Mutating a Minibinder Against an HxlR-Type Protein

The target is an actinomycete protein containing an HxlR-type helix-turn-helix domain. The site considered here combines helices, loops and β-strands, with nonpolar side chains interspersed among charged ones.

Target sequence: MSGQRTYRQNCGLARALDVLGERWTILVVRELCMGPRRYKDLLEALPGIGTNMLAARLKTLESSKVIRSVVLPQPASTRAYELTDLGAKLRPILGQLGVWGFQLDVPIDDDAESRASWLMQAMLATADPAEAAALDAIVEVRAGTELMWIKADSGGVDLRCGTAGVGPDLVIDTDLPTFIALAFGGLSPTQAVKNGALRVGGNRKLLSKFFHAFRIRRPSSH

Starting minibinder, 66 residues: SKLEEIRDLAKEFGEKKGYHVQFFYYADYNKAIIYYSKGGEYYLHVAFTPDLAIKWLKRKINSPND

The predicted pose of the binder on its target:
């Protein structure tokens, strides 16, 4: 009587699938790649997962030492989950799987769930190096309920959660549908500002450069 | 090789600055992605080439800041 199904194969891939292979499990790990998450945060990030299923996935991940329970600091001592050192090794693996997944010829579904953090990682991964380097700026992005910032220069791009702190060169504040349209090149940044869908702080001359440099690049038939 | 050098520098960066560090090279895009974390905070750096990843890691190792 086992609480967990296995393939019963002495194979690294099969062993990984014994932990990660159930529906939703890899997506739970994806959410934790951005930092600790409360149970409630995970439910909200994964619409359609039931409470019993999320609890089962967390139990499997915790028993396999991929995640652990932690108590977040003030103002409220709230229980959350975070990746262990073993779990954190999945971050680059999931990143590669995501880039591979974007190579599949699947149209963007405007009604499907999206998150700004998912889009930002794809934007950075597919960015044109010359245009990204030319930006040479700190950009704070507020999209839906998410807050992130990047620092782009001639060597590369840093991505971090939270506020940029003192003086980003550009602040972008928008809702998620608008951010998606901008990220895929389906909406002009100038038009979005004019329509009130996008609010901009700091150096507005960087706005079009940002979206041009970091547009998600995919086949034109999309 | 450059990828071996990046791996060794990423380990040194992690040891000297107290980060958990992972490195991955995306050959299709010729980019190196460095994932690093400390104290529940998670960071990502995308280097546009392997040489730029080496340069970035050396700068982080030698910086007085985290």
């Amino acid at each position: 009587m086992s609480g967990q199904r296995t393939y019963r194969q002495n194979c690294g891939l099969a062993r990984a699938l014994d932990v990660l292979g159930e529906r939703w499990t890899i997506l739970v790990v994806r959410e934790l790649c951005m930092g600790p998450r409360r149970y409630k945060d995970l439910l909200e990030a994964l619409p359609g997962i039931g409470t019993n299923m999320l609890a089962a996935r967390l139990k499997t991940l915790e028993s396999s030492k991929v995640i652990r329970s932690v108590v977040l600091p003030q103002p409220a001592s709230t229980r959350a989950y975070e990746l262990t050192d073993l779990g954190a090794k999945l971050r680059p693996i999931l990143g590669q799987l995501g880039v591979w997944g974007f190579q599949l010829d699947v149209p963007i579904d405007d009604d499907a769930e999206s998150r700004a953090s998912w889009l930002m990682q794809a934007m950075l991964a597919t960015a044109d190096p010359a245009e990204a380097a030319a930006l040479d700026a700190i950009v704070e992005v507020r999209a839906g309920t998410e807050l992130m910032w990047i620092k782009a220069d001639s060597g590369g791009v840093d991505l971090r959660c939270g506020t940029a702190g003192v003086g980003p060169d550009l602040v972008i504040d928008t809702d998620l549908p608008t951010f998606i349209a901008l990220a895929f090149g389906g909406l002009s940044p100038t038009q979005a500002v004019k329509n009130g869908a996008l609010r901009v702080g700091g150096n507005r001359k960087l706005l079009s450069k940002f979206f041009h440099a970091f547009r998600i690049r995919r086949p034109s038939s999309h | 090789s450059k990828l071996e050098e990046i791996r060794d520098l990423a380990k040194e960066f992690g040891e000297k600055k107290g980060y958990h560090v992972q490195f991955f090279y995306y050959a299709d895009y010729n980019k190196a992605i460095i994932y690093y974390s400390k104290g529940g905070e998670y960071y990502l750096h995308v280097a546009f080439t392997p040489d730029l990843a080496i340069k970035w890691l050396k700068r982080k190792i030698n910086s007085p800041n985290d």

All structures and effects described here are unverified predictions from a structural model. Each trial mutates the best design so far, called the reference, and is compared with it. The first reference is the starting design, which has no reliable placement on the target.

Trial 1. For binding to the target, Tyr42→Trp/Leu52→His is predicted to be neutral. It enlarges an aromatic ring in the binder's third strand and adds polarity to its second helix. Neither design docks reliably, so contacts cannot be compared, and the reference stands.

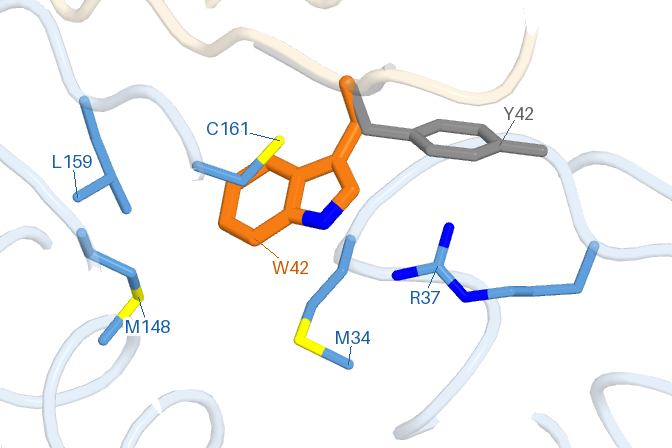
Tyr42→Trp near target Met34, Arg37 and Leu159, in overlay, with the old side chain gray, the new one orange and target residues blue. Dashes in these pictures mark polar contacts in a single prediction; the discussion ignores those that don't recur across predictions.

Trial 2. If Leu44→Phe is introduced, binding is expected to weaken. A rigid ring replaces a branched side chain in the third strand, but without a settled pose the cause is unclear. Leucine stays.

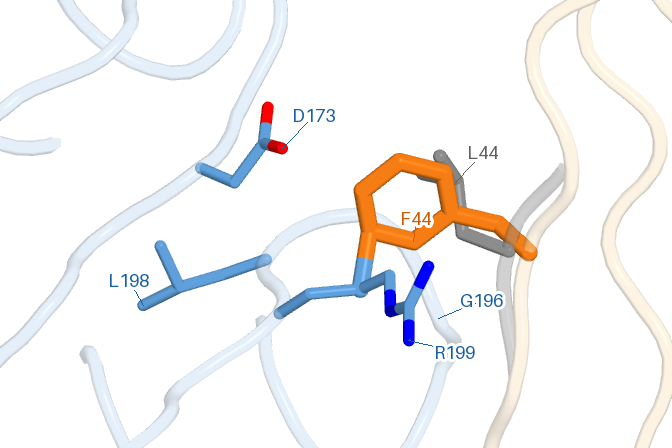
Overlay of Leu44→Phe near target Asp173, Leu198 and Arg199.

Trial 3. Variant Tyr26→Asn/Trp56→Phe is modelled as affinity-preserving. Side chains shrink in the binder's first strand and second helix, and its placement remains uncertain. The pair is not adopted.

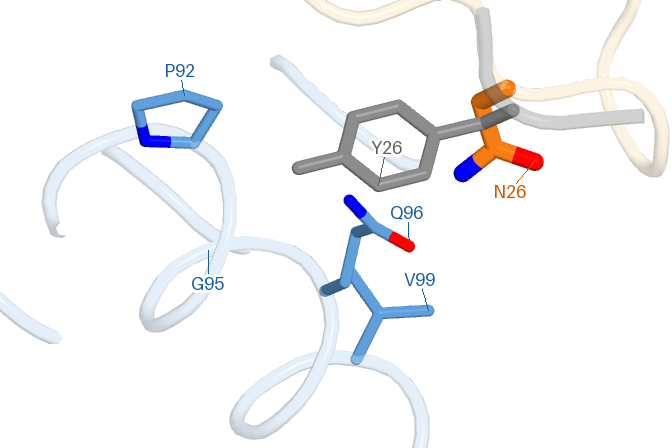
Tyr26→Asn near target Pro92, Gln96 and Val99.

Trial 4. Gln22→Met/Tyr42→Ile is predicted to give a looser binder than the reference. The mutations remove hydrogen-bonding groups from the first and third strands, though no dependable contacts explain the loss. Both are discarded.

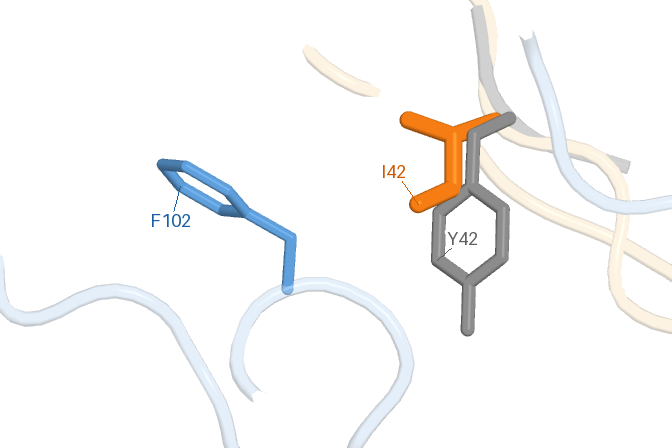
Overlay of Tyr42→Ile near target Phe102.

Trial 5. For predicted binding, Ala47→Asp is detrimental. Aspartate generally suits β-strands poorly, which may matter here in the third strand, but there is no defined interface to inspect. Alanine stays.

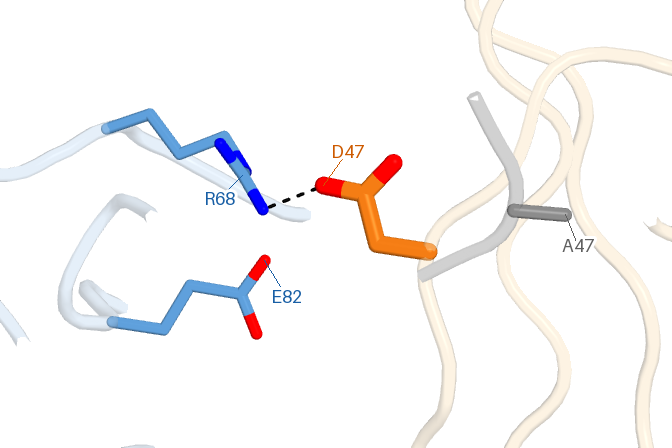
Overlay of Ala47→Asp near target Arg68 and Glu82.

Trial 6. With Tyr42→Lys, binding is expected to weaken. A flexible, positive side chain replaces the third-strand ring. The pose is still unresolved and offers no explanation, and the starting design remains the reference.

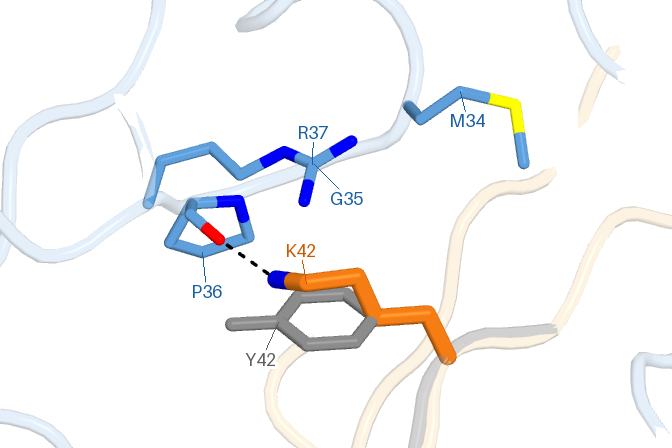
Overlay of Tyr42→Lys near target Met34, Pro36 and Arg37.

Trial 7. Variant Lys31→Arg is modelled as affinity-enhancing. The binder now takes a definite pose, in which Arg31, on its second strand, hydrogen-bonds to the backbone of target Ala125 and Ala127 and rests against Pro129. Since the charge is unchanged, the gain probably comes from the broad guanidinium group, which can bridge backbone carbonyls. This variant becomes the reference.

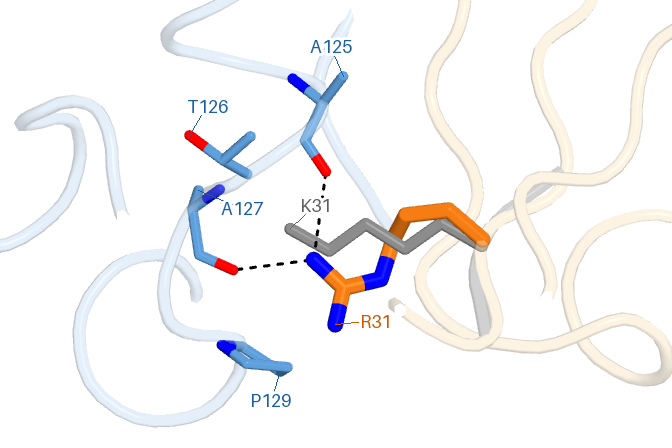
Overlay of Lys31→Arg near target Ala125, Ala127 and Pro129.

Trial 8. Tyr35→Gln/Ala47→Leu is predicted to make a looser binder. In the second strand, Tyr35 only grazes target Arg91 and Gln121, whereas glutamine hydrogen-bonds to Arg91 and the Cys33 backbone. Binder position 47 stays marginal. However, the pose shifts: the first strand gains contacts, while binder Tyr29 leaves target Thr126 and binder Leu44 loses packing against target Gln121 and Leu159. New hydrogen bonds need not improve an interface overall, and the pair is rejected.

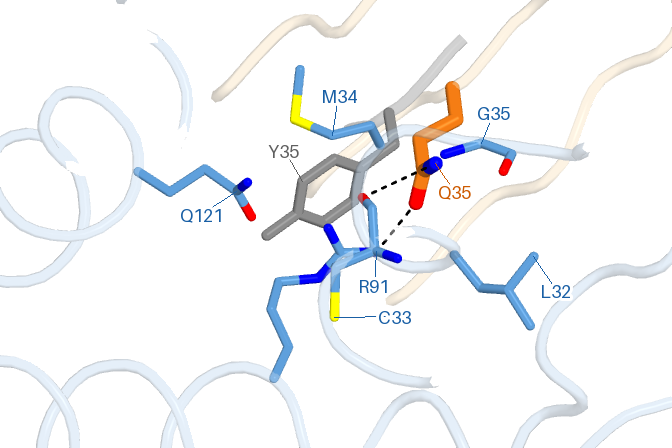
Tyr35→Gln near target Cys33, Arg91 and Gln121.

Trial 9. For computed binding, His45→Asp is strongly detrimental. This third-strand histidine lies against target Gly156 and hydrogen-bonds to Asp158 and the Val157 backbone. The variant has no reliable pose, plausibly because it gives up that fit and brings a negative charge toward Asp158. Histidine stays.

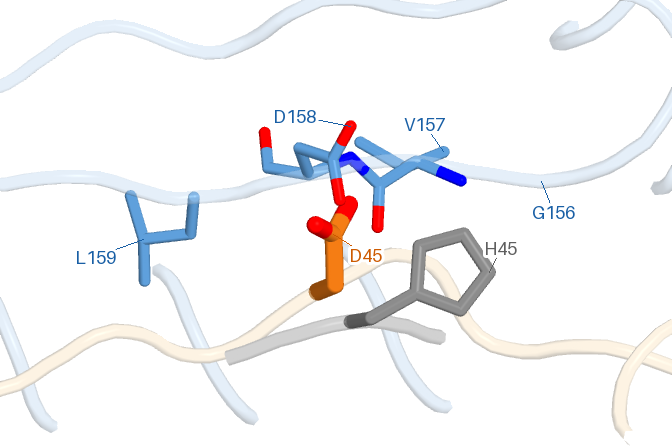
Overlay of His45→Asp near target Gly156, Val157 and Asp158.

Trial 10. If Arg31→Ala is introduced, binding is expected to weaken greatly. A methyl group cannot replace arginine's hydrogen bonds to target Ala125 and Ala127, and the pose becomes uncertain, as it is with lysine. Arginine appears to be an anchor and is kept.

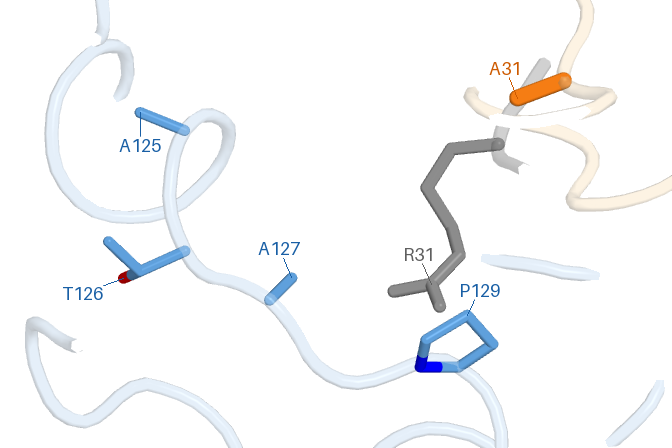
Arg31→Ala near target Ala125, Ala127 and Pro129.

Trial 11. Variant Tyr29→Phe/Val46→Ile is modelled as affinity-lowering. In the reference, loop residue Tyr29 contacts target Thr126, Arg218 and Pro219 and hydrogen-bonds to the Arg217 backbone. Binder Val46 touches target Leu124 and pairs with the Val157 backbone. The variant docks unreliably and is dropped; either the missing hydroxyl or the added bulk could be responsible.

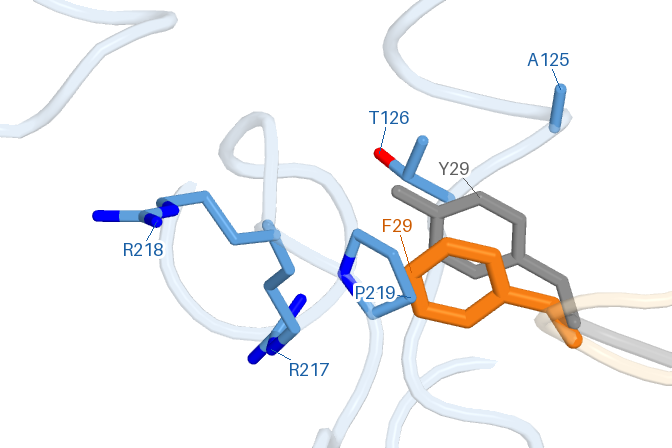
Overlay of Tyr29→Phe near target Thr126, Arg217 and Pro219.

Trial 12. His45→Tyr is predicted to make a much looser binder. No defined interface survives, although tyrosine is uncharged. Together with the aspartate result, this suggests that histidine's size and hydrogen-bonding geometry matter beside target Val157 and Asp158. The reference is unchanged.

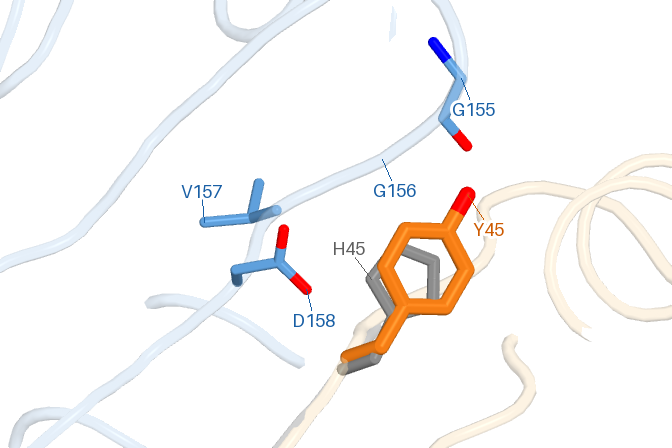
Overlay of His45→Tyr near target Gly156, Val157 and Asp158.

Trial 13. For predicted binding, Tyr26→Asp/Val46→Met is beneficial. Binder Met46 keeps the backbone bond to target Val157 and now packs against that residue instead of Leu124, a reasonable match for a flexible nonpolar chain. Binder position 26 trades packing against target Ala125 for a glancing contact with Pro92. As the pose shifts, binder His20 and Phe24 meet target Leu72 and Ala88, respectively, while some packing by binder Tyr29, Arg31 and Leu44 is lost. Neither mutation can be credited alone, and both carry forward.

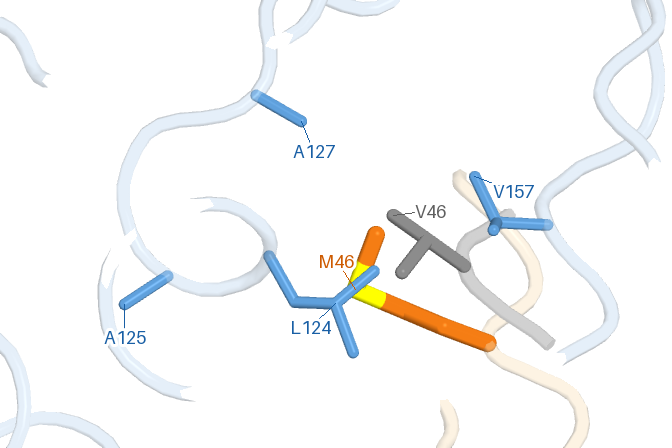
Val46→Met near target Leu124 and Val157.

Trial 14. With Leu44→Tyr/Phe48→Asn, binding is expected to weaken sharply. Binder Leu44 pairs with the backbone of target Leu159. In the binder's following loop, Phe48 covers target Pro129, Ala132 and Ser154 through Val157, and its backbone bonds to Gly155. The variant loses its defined pose, perhaps through crowding at 44 or loss of the ring at 48, and is rejected.

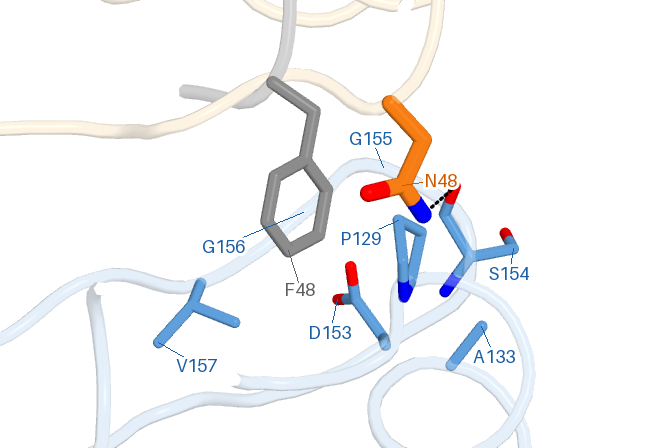
Phe48→Asn near target Pro129, Ser154 and Gly155.

Trial 15. Variant Tyr35→Lys/Gly39→Tyr is modelled as strongly affinity-lowering. In the current reference, Tyr35 lies against target Cys33 through Gly35 and Arg91, hydrogen-bonding to Arg91 and the Cys33 backbone. Binder loop residue Gly39 shares a backbone hydrogen bond with target Gln74. Lysine may repel Arg91, or tyrosine may strain the loop. The variant cannot be placed reliably and is discarded.

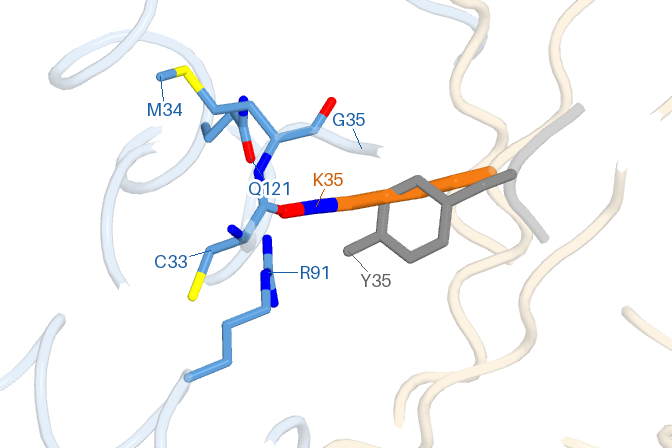
Tyr35→Lys near target Cys33, Met34 and Arg91.

Trial 16. Tyr43→Ile is predicted to make a far looser binder. Both side chains reach from the third strand to target Arg160, so the contacts do not explain the loss. A flat ring may simply suit arginine better than a branched chain does. Tyrosine stays.

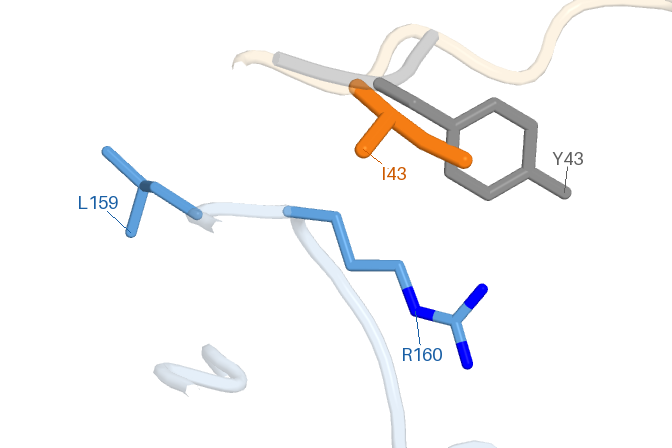
Tyr43→Ile near target Leu159 and Arg160.

Trial 17. For computed binding, Ile33→Tyr is beneficial. This second-strand position exchanges a faint contact with target Arg91 for faint ones with Leu124 and Ala125, while binder Phe48 loses its packing against target Val157. These changes do not account for the gain, but tyrosine joins the reference.

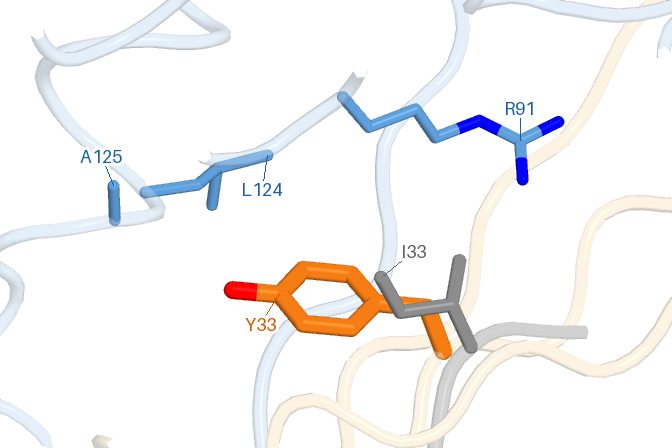
Ile33→Tyr near target Arg91, Leu124 and Ala125.

Trial 18. If Tyr29→Arg/Tyr42→Leu is introduced, binding is expected to improve. Binder Tyr29 by now only brushes target Gln96 and Ala125, whereas arginine hydrogen-bonds to the Ala125 backbone. Binder position 42 moves from target Pro36 and Arg37 to Met34, a suitable nonpolar partner for leucine. Binder His20 loses its packing against target Val70. Either mutation could supply the gain, and both are kept.

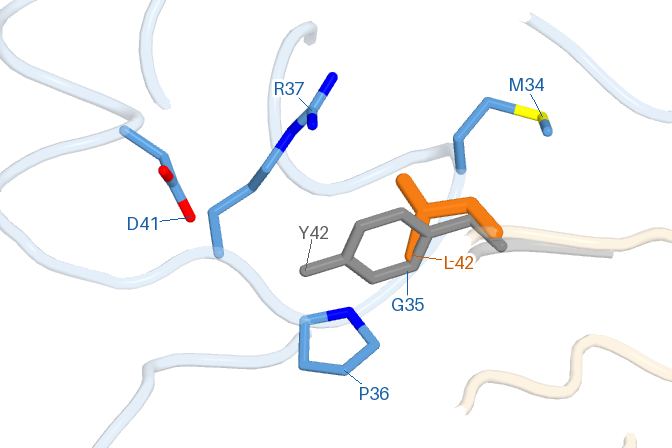
Tyr42→Leu near target Met34, Pro36 and Arg37.

The best design is therefore Tyr26→Asp/Tyr29→Arg/Lys31→Arg/Ile33→Tyr/Tyr42→Leu/Val46→Met. Its interface is confidently modelled, and it is predicted to bind far better than the starting design.

Final sequence: SKLEEIRDLAKEFGEKKGYHVQFFYDADRNRAYIYYSKGGELYLHMAFTPDLAIKWLKRKINSPND

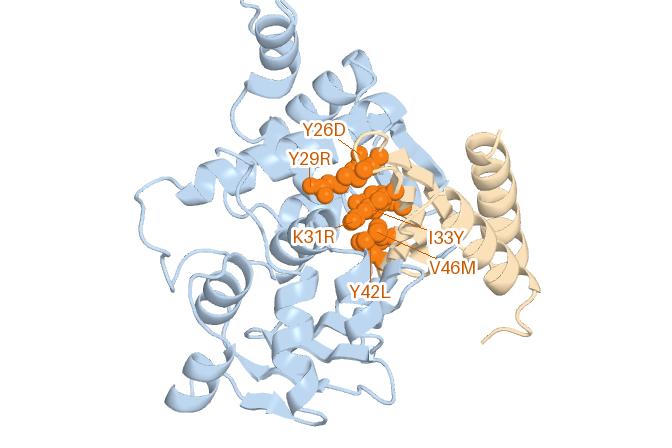
The final complex, with the target pale blue, the binder pale orange and mutated side chains as orange spheres.

The predictions favor a binder that pairs its backbone, at positions 44, 46 and 48, with target Leu159, Val157 and Gly155. Along this stretch they favor tyrosine at 43 against target Arg160 and histidine at 45 beside target Asp158. Nonpolar binder residues Leu42, Leu44, Met46 and Phe48 complete the packing, although the support for them comes mostly from paired mutations.

Around this core, the favored binder offers Arg31, and perhaps Arg29, to the target backbone at Ala127 and Ala125. It also keeps Tyr35 against target Met34 and Arg91, and Gly39 beside target Gln74. Binder His20 and Gln22 hydrogen-bond to target Glu82, and binder Phe24 covers target Ala88 and Pro92, but these positions are untested. Tyrosine is preferred at binder position 33 for no evident structural reason. The changes to avoid in the binder are lysine or alanine at 31, aspartate or tyrosine at 45, isoleucine at 43, and the pairs Leu44→Tyr/Phe48→Asn and Tyr35→Lys/Gly39→Tyr.